# Mutating a nanobody against a Capnocytophaga lipocalin-like protein

The target is a lipocalin-like domain-containing protein from Capnocytophaga: MKKIFLFVVALVGIISCSKSSDDKGNNGTENIDTQETTTYSPPDWIIGTWKGEYVSYVFEKDRFCVKPKIGLRNCSTTKGYAKGVVQKRIDANNYFIKMQLVENTTTVIGGTFRKISDTQIGWLNPNGEVEETYTKE

The starting binder is a 119-residue nanobody: QWQLVESGGGLVQAGGSLRLSCTASGFTVSDATMGWYRQTAGNEREWVAFIYSGGNTYYADSVKGRFTISRDNAKNTVYLQMNSLKPEDTAVYYCAAARVIGERARNYWGQGTPVTVSS

Co-folded model of the target and the binder:
Amino acid sequence: MKKIFLFVVALVGIISCSKSSDDKGNNGTENIDTQETTTYSPPDWIIGTWKGEYVSYVFEKDRFCVKPKIGLRNCSTTKGYAKGVVQKRIDANNYFIKMQLVENTTTVIGGTFRKISDTQIGWLNPNGEVEETYTKE
Amino acid sequence: QWQLVESGGGLVQAGGSLRLSCTASGFTVSDATMGWYRQTAGNEREWVAFIYSGGNTYYADSVKGRFTISRDNAKNTVYLQMNSLKPEDTAVYYCAAARVIGERARNYWGQGTPVTVSS
């Protein structure tokens, strides 16, 4: 059974959530999502450039980029190559993010990233195990 | 097993043309970012052109208007048409591929094909 990546287009701007409180002092370890969203909201621990064998993952404060060793950098804000992100702050040590790379296909890159240390993150396979590691530059 | 095989390099006089070919096996070129890099002695490889799986093409400033990247999906082959060649285009040209497998990037390189442009 194939998994079709659904590009969720929510017209949320028409119906706002009620504004209950102005929270101050949030950090990446306290911000946990109950569902996937399309607003890029990386935890602080993942900010930086993480080098792997074939690709570097680049988490900037305002965009997610993939820098393959072959090809141009692809960023979530680049017109024509990415259509934004789907992301979820799962818990203090796990961040889910995927970016669609090709306008006319369902090809995506990303997944769940786990904090291993201050200098390493892991990419999780579907069984929740670290399959690849990336080292902070 | 995934392989890239370049051909079509050689000696050409300045102002001439060459067409490089890169045939892929083990994957479909239309599912990958395909590209050409070149390297001169003592220098790092520099990118020349890319064609993305959706068909968009990109060129280094030094080759814009002279080089054209294209692909033939039926032959599983990517081409680099090099026109108006200059001595500074002399290099080893490498075919390169980046694919997404299991939502992760993977890279492949060819062995290279030398191009010499004589003045």

Numbering runs sequentially along each chain, without an antibody scheme. All structures and binding changes here are computed, and none is confirmed by measurement.

The site spans loops and strands. In one target loop, Ile70 meets binder Tyr37, Ala96, Ala98, Asn107 and Trp109, while Leu72 meets binder Trp47 and the second complementarity-determining region (CDR2). The binder's CDR3 also reaches the target's Thr107–Gly110 stretch, Tyr54, Val55 and Trp123, and forms salt bridges with target Lys98, Glu131 and Glu132.

Each design is built on the best so far, called the baseline, and compared with it.

## p.Ala105Val

The p.Ala105Val variant should bind about as well as the starting nanobody. In CDR3, valine keeps alanine's contact with target Val55 and also reaches Ile109. Binder Val100 picks up target Ile109 too, and binder Tyr52 gains a hydrogen bond to target Asn74. These additions bring no clear predicted benefit, so the baseline stays.

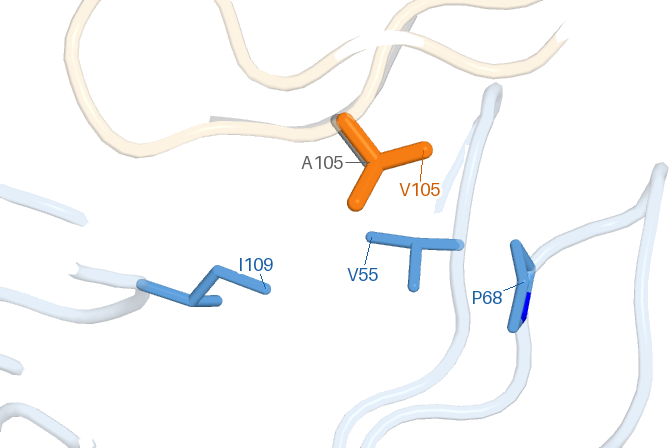
The p.Ala105Val site, with the old side chain gray, the new one orange, and target Val55, Pro68 and Ile109 blue. Each close-up shows one of several predicted models, with close polar atoms joined by dashes; the description keeps to bonds found in a majority of the models.

## p.Asn107Ser

The computed effect of p.Asn107Ser is positive for binding. This CDR3 asparagine touches target Tyr54 and Ile70 and hydrogen-bonds to the Tyr54 backbone, whereas serine keeps only Ile70. Lost contacts do not explain a gain, though a smaller polar side chain may fit with less strain. Ser107 enters the baseline.

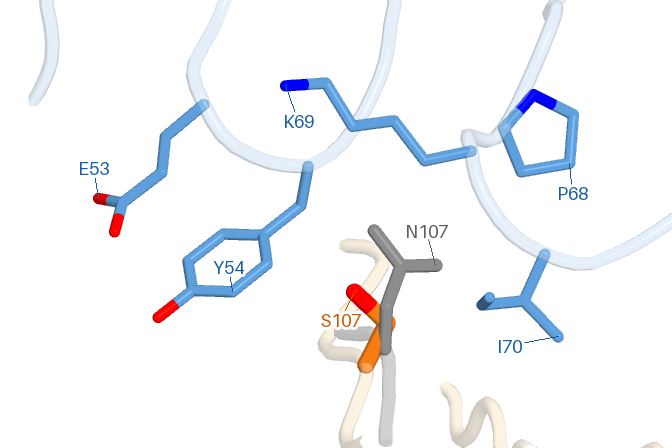
The p.Asn107Ser site beside target Tyr54, Lys69 and Ile70.

## p.Ala96Ile

Put simply, p.Ala96Ile is predicted to make the nanobody stick far less tightly. Ala96, at the base of CDR3, rests against target Ile70. With isoleucine, the binder cannot be placed reliably on the target, perhaps because the branched side chain has no room. Alanine stays.

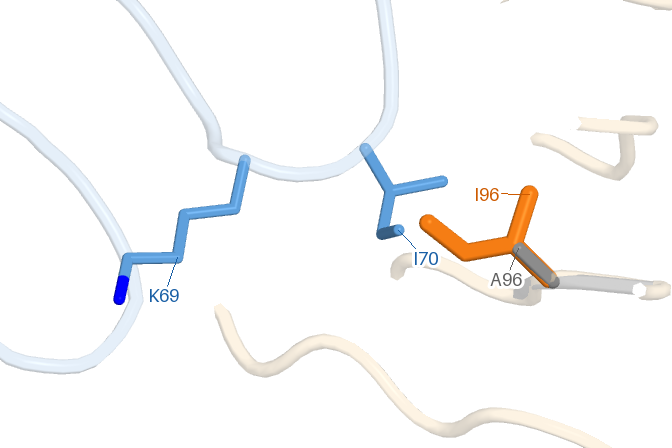
The p.Ala96Ile variant laid onto the baseline pose, near target Lys69 and Ile70.

## p.Glu103Tyr and p.Ser107Leu

Next to the baseline, the design with p.Glu103Tyr and p.Ser107Leu is expected to bind much worse. Binder Glu103 ordinarily touches target Val108, forms a salt bridge with Lys98 and shares a backbone hydrogen bond with Gly110, while binder Ser107 meets target Ile70. The double mutant yields no trustworthy arrangement, and neither mutation can be blamed alone. Both are dropped.

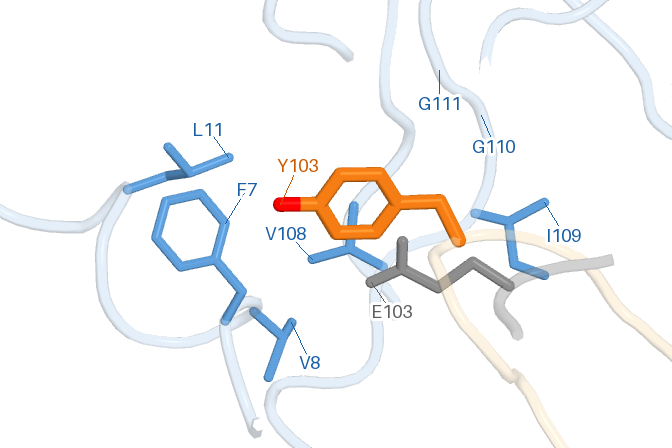
The p.Glu103Tyr site, with target residues including Phe7, Val108, Ile109 and Gly110.

## p.Glu103Leu and p.Ala105Val

The design combining p.Glu103Leu and p.Ala105Val should bind more tightly than the baseline. Binder Leu103 gives up target Lys98 but keeps Val108 and the backbone bond to Gly110, which it now also lies against. Binder Val105 still touches target Val55.

A nonpolar side chain plausibly suits this nonpolar stretch. Valine alone makes little difference in the starting nanobody, but leucine is never tested alone, so the credit belongs to the pair. Both are carried forward.

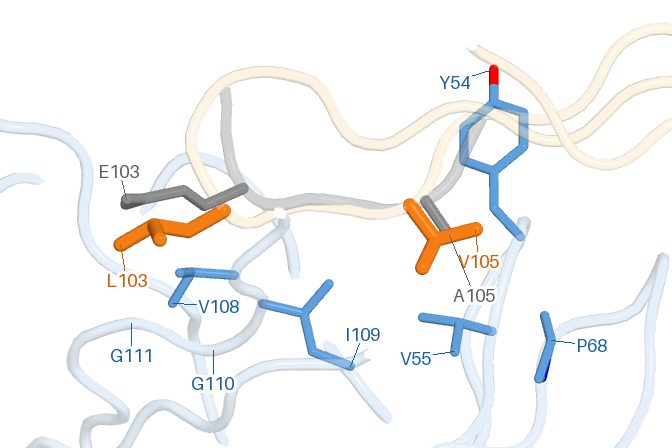
The p.Glu103Leu and p.Ala105Val sites among target Val55, Val108, Ile109 and Gly110.

## p.Arg104Tyr and p.Ser107Trp

Computed against the baseline, p.Arg104Tyr with p.Ser107Trp is strongly negative for binding. In CDR3, Arg104 lies against target Trp123 and pairs with Glu131 and Glu132. Tyrosine removes that positive charge, while tryptophan adds bulk where serine meets target Ile70. Either could explain why no dependable complex emerges, and neither is kept.

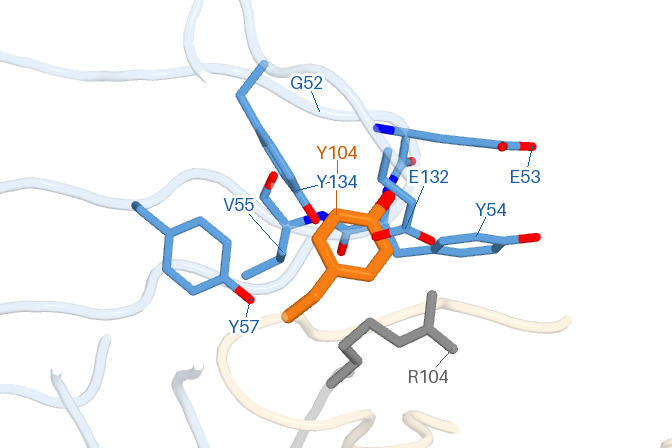
The p.Arg104Tyr mutation overlaid on the baseline pose, near target Tyr54, Tyr57 and Glu132.

## p.Tyr52Lys and p.Ser107Thr

Together, p.Tyr52Lys and p.Ser107Thr greatly loosen the predicted grip. In CDR2, Tyr52 hydrogen-bonds to the backbone of target Leu72; lysine instead forms a salt bridge with target Glu103. Binder Thr107 only grazes target Tyr54, Lys69 and Ile70, where serine sits against Ile70, and binder Phe50 loses its own Ile70 contact. The new charge pair apparently cannot compensate, although the two effects are not separable. The baseline stands.

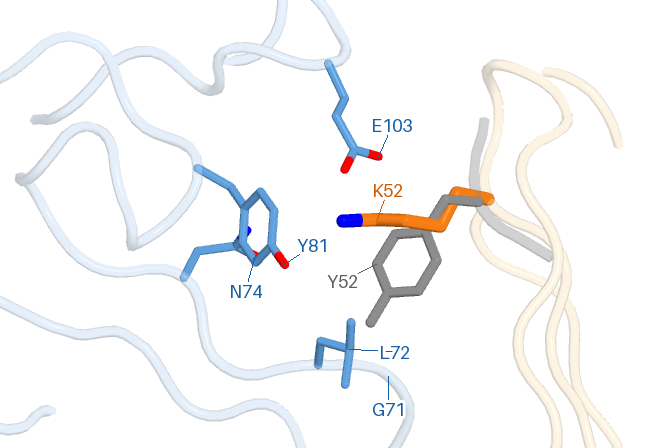
The p.Tyr52Lys site with target Leu72, Asn74 and Glu103.

## p.Ala98Leu

Compared with the baseline, the p.Ala98Leu variant is predicted to bind far better. Alanine at this CDR3 position touches only target Ile70, whereas leucine spans Pro68, Ile70 and Leu101, probably filling a hydrophobic gap.

Elsewhere, binder Arg106 gains a salt bridge to target Glu131, and binder Arg104 loses one to target Glu132. Binder Val100 leaves target Ile109, and binder Leu103 loses its backbone bond to target Gly110. Leu98 joins the baseline.

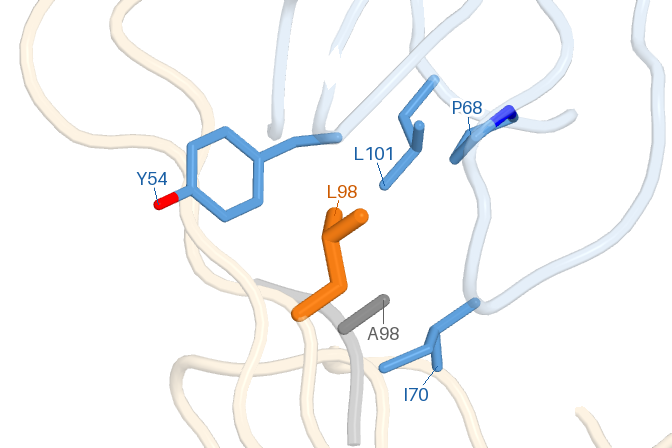
The p.Ala98Leu site among target Tyr54, Pro68, Ile70 and Leu101.

## p.Arg104Phe and p.Ser107Thr

The design with p.Arg104Phe and p.Ser107Thr should bind far less tightly than the baseline. Phenylalanine might preserve arginine's contact with target Trp123 but cannot replace its salt bridge to Glu131, and threonine adds a methyl group beside target Ile70. The modelled placement is too uncertain to show new contacts, so the cause remains open. Both mutations are discarded.

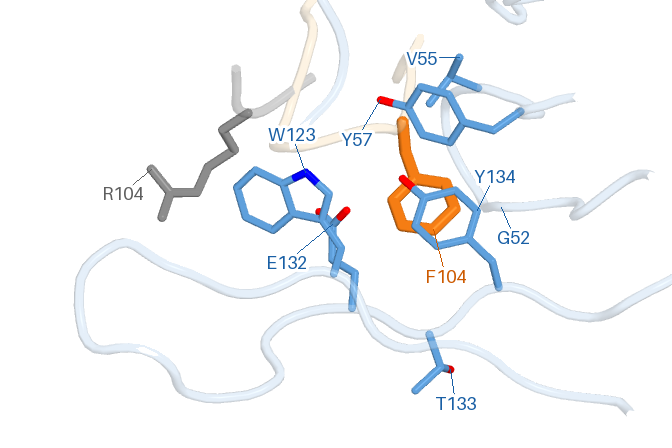
The p.Arg104Phe mutation superimposed on the baseline pose, near target Tyr57, Trp123 and Glu132.

## p.Ser53Arg

For p.Ser53Arg, the computed outcome is sharply negative for binding. This CDR2 position trades a hydrogen bond with target Thr105 for one with Thr107. Binder Val100 regains target Ile109 and binder Leu103 its bond to target Gly110, while binder Arg106 loses its bridge to target Glu131. These exchanges do not readily explain so large a drop. Serine stays.

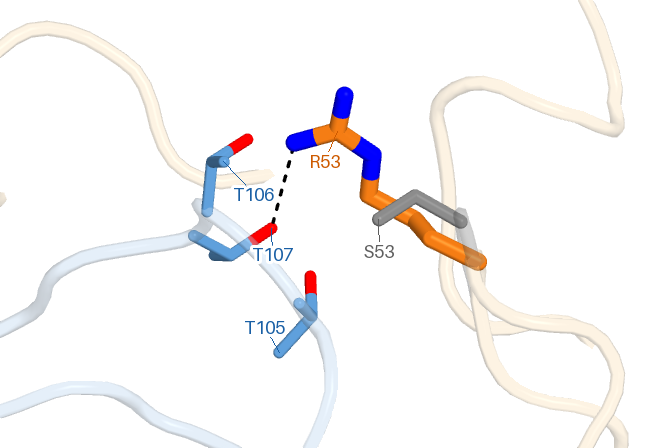
The p.Ser53Arg site beside target Thr105, Thr106 and Thr107.

## p.Leu103Phe

In short, p.Leu103Phe is expected to make the binder hold on much less tightly. Leucine lies along target Val108, Ile109 and Gly110; phenylalanine rests only against Val108, although the backbone bond to Gly110 returns. Binder Arg104 recovers its bridge to target Glu132 as binder Arg106 loses its bridge to target Glu131. The rigid ring may follow this surface poorly, and leucine is retained.

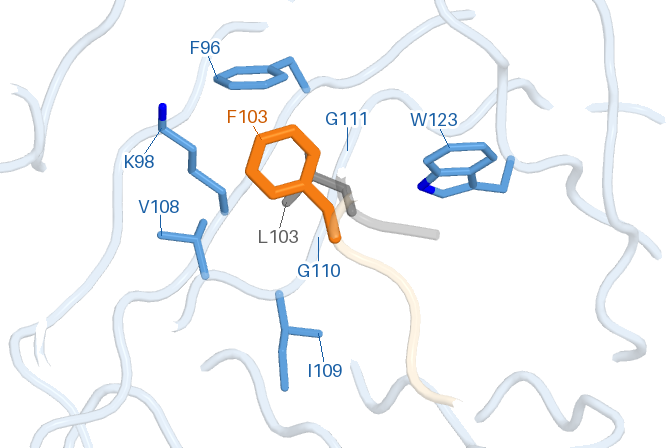
The p.Leu103Phe site with target Lys98, Val108, Ile109 and Gly110.

## p.Arg106Asn

Next to the baseline, the p.Arg106Asn variant is modelled as binding far worse. This CDR3 arginine leans on target Tyr54 and bridges to Glu131 and Glu132, while the shorter, neutral asparagine makes no lasting contact. Binder Val105 also loses target Tyr54, and binder Ser107 loses target Ile70, suggesting that the arginine steadies its neighbours. Arg106 stays.

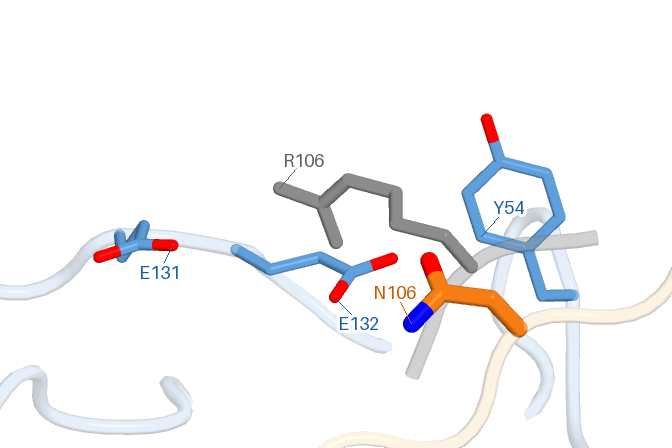
The p.Arg106Asn site with target Tyr54, Glu131 and Glu132.

## p.Tyr52Trp

The p.Tyr52Trp variant should bind much more weakly than the baseline. Tyrosine here bonds to the target's Leu72 backbone and touches Leu101 and Val102. Tryptophan instead meets target Leu6 and Glu103, and the binder shifts position.

Some contacts form elsewhere, but binder Phe50 and Ala96 leave target Ile70, and binder Tyr37 loses its bond to the target's Lys69 backbone. The larger ring, lacking tyrosine's hydroxyl, seems to unseat the binder from this loop. Tyrosine is kept.

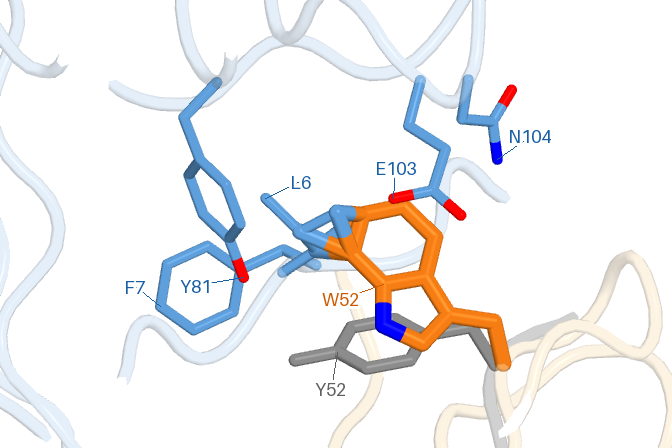
The p.Tyr52Trp site with the old binder laid onto the new pose, near target Leu6, Tyr81 and Glu103.

## p.Ser107Gly

The computed effect of p.Ser107Gly is heavily negative for binding. Serine sits against target Ile70, whereas glycine merely brushes Ile70 and Tyr54; binder Arg104 does gain contact with target Glu132. Although serine outperforms the larger asparagine, removing the side chain altogether may sacrifice packing and make CDR3 too flexible. Serine remains.

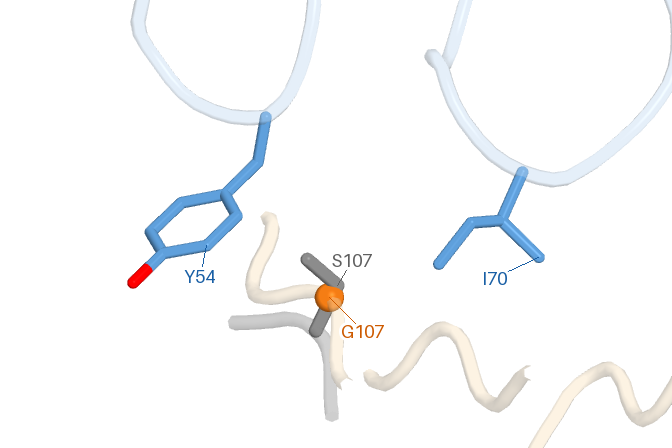
The p.Ser107Gly site beside target Tyr54 and Ile70.

## p.Ala96Phe

Put simply, p.Ala96Phe is predicted to make the nanobody stick far less well. A bulky ring replaces the methyl group touching target Ile70, and no credible binding geometry results. As with isoleucine, crowding is the likely cause, and the mutation is dropped.

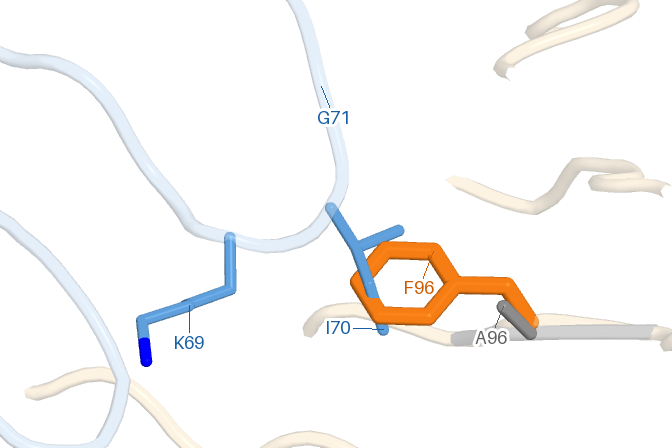
The p.Ala96Phe variant laid onto the baseline pose, near target Lys69, Ile70 and Gly71.

## The final design and what the target favors

The best design carries p.Ala98Leu, p.Glu103Leu, p.Ala105Val and p.Asn107Ser. It is predicted to bind far better than the starting nanobody, with a confidently modelled interface.

Its sequence is: QWQLVESGGGLVQAGGSLRLSCTASGFTVSDATMGWYRQTAGNEREWVAFIYSGGNTYYADSVKGRFTISRDNAKNTVYLQMNSLKPEDTAVYYCAALRVIGLRVRSYWGQGTPVTVSS

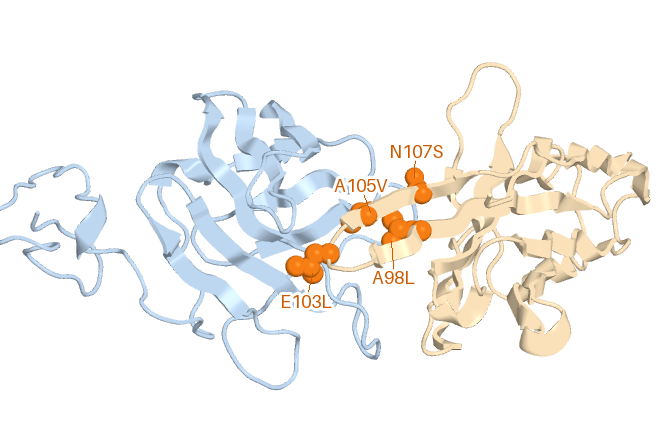
The final complex, with the target pale blue, the binder pale orange and the mutated side chains as orange spheres.

The predictions favor a close fit around target Ile70 and Leu72, built on binder aromatics Tyr37, Trp47, Phe50, Tyr52, Tyr58 and Trp109. Around Ile70, each binder position prefers its own size: a tiny alanine at 96, a larger aliphatic leucine at 98 and a small serine at 107. Along the target's Val55 and Val108–Gly110 surface, they favor the binder's nonpolar pair Leu103 and Val105. Facing target Glu131 and Glu132, they favor a long, positive arginine at binder 106, and possibly at 104, which is only ever changed alongside 107.

On the binder, the predictions argue against bulk at 96, tryptophan at 52, arginine at 53, phenylalanine at 103, asparagine at 106 and glycine at 107.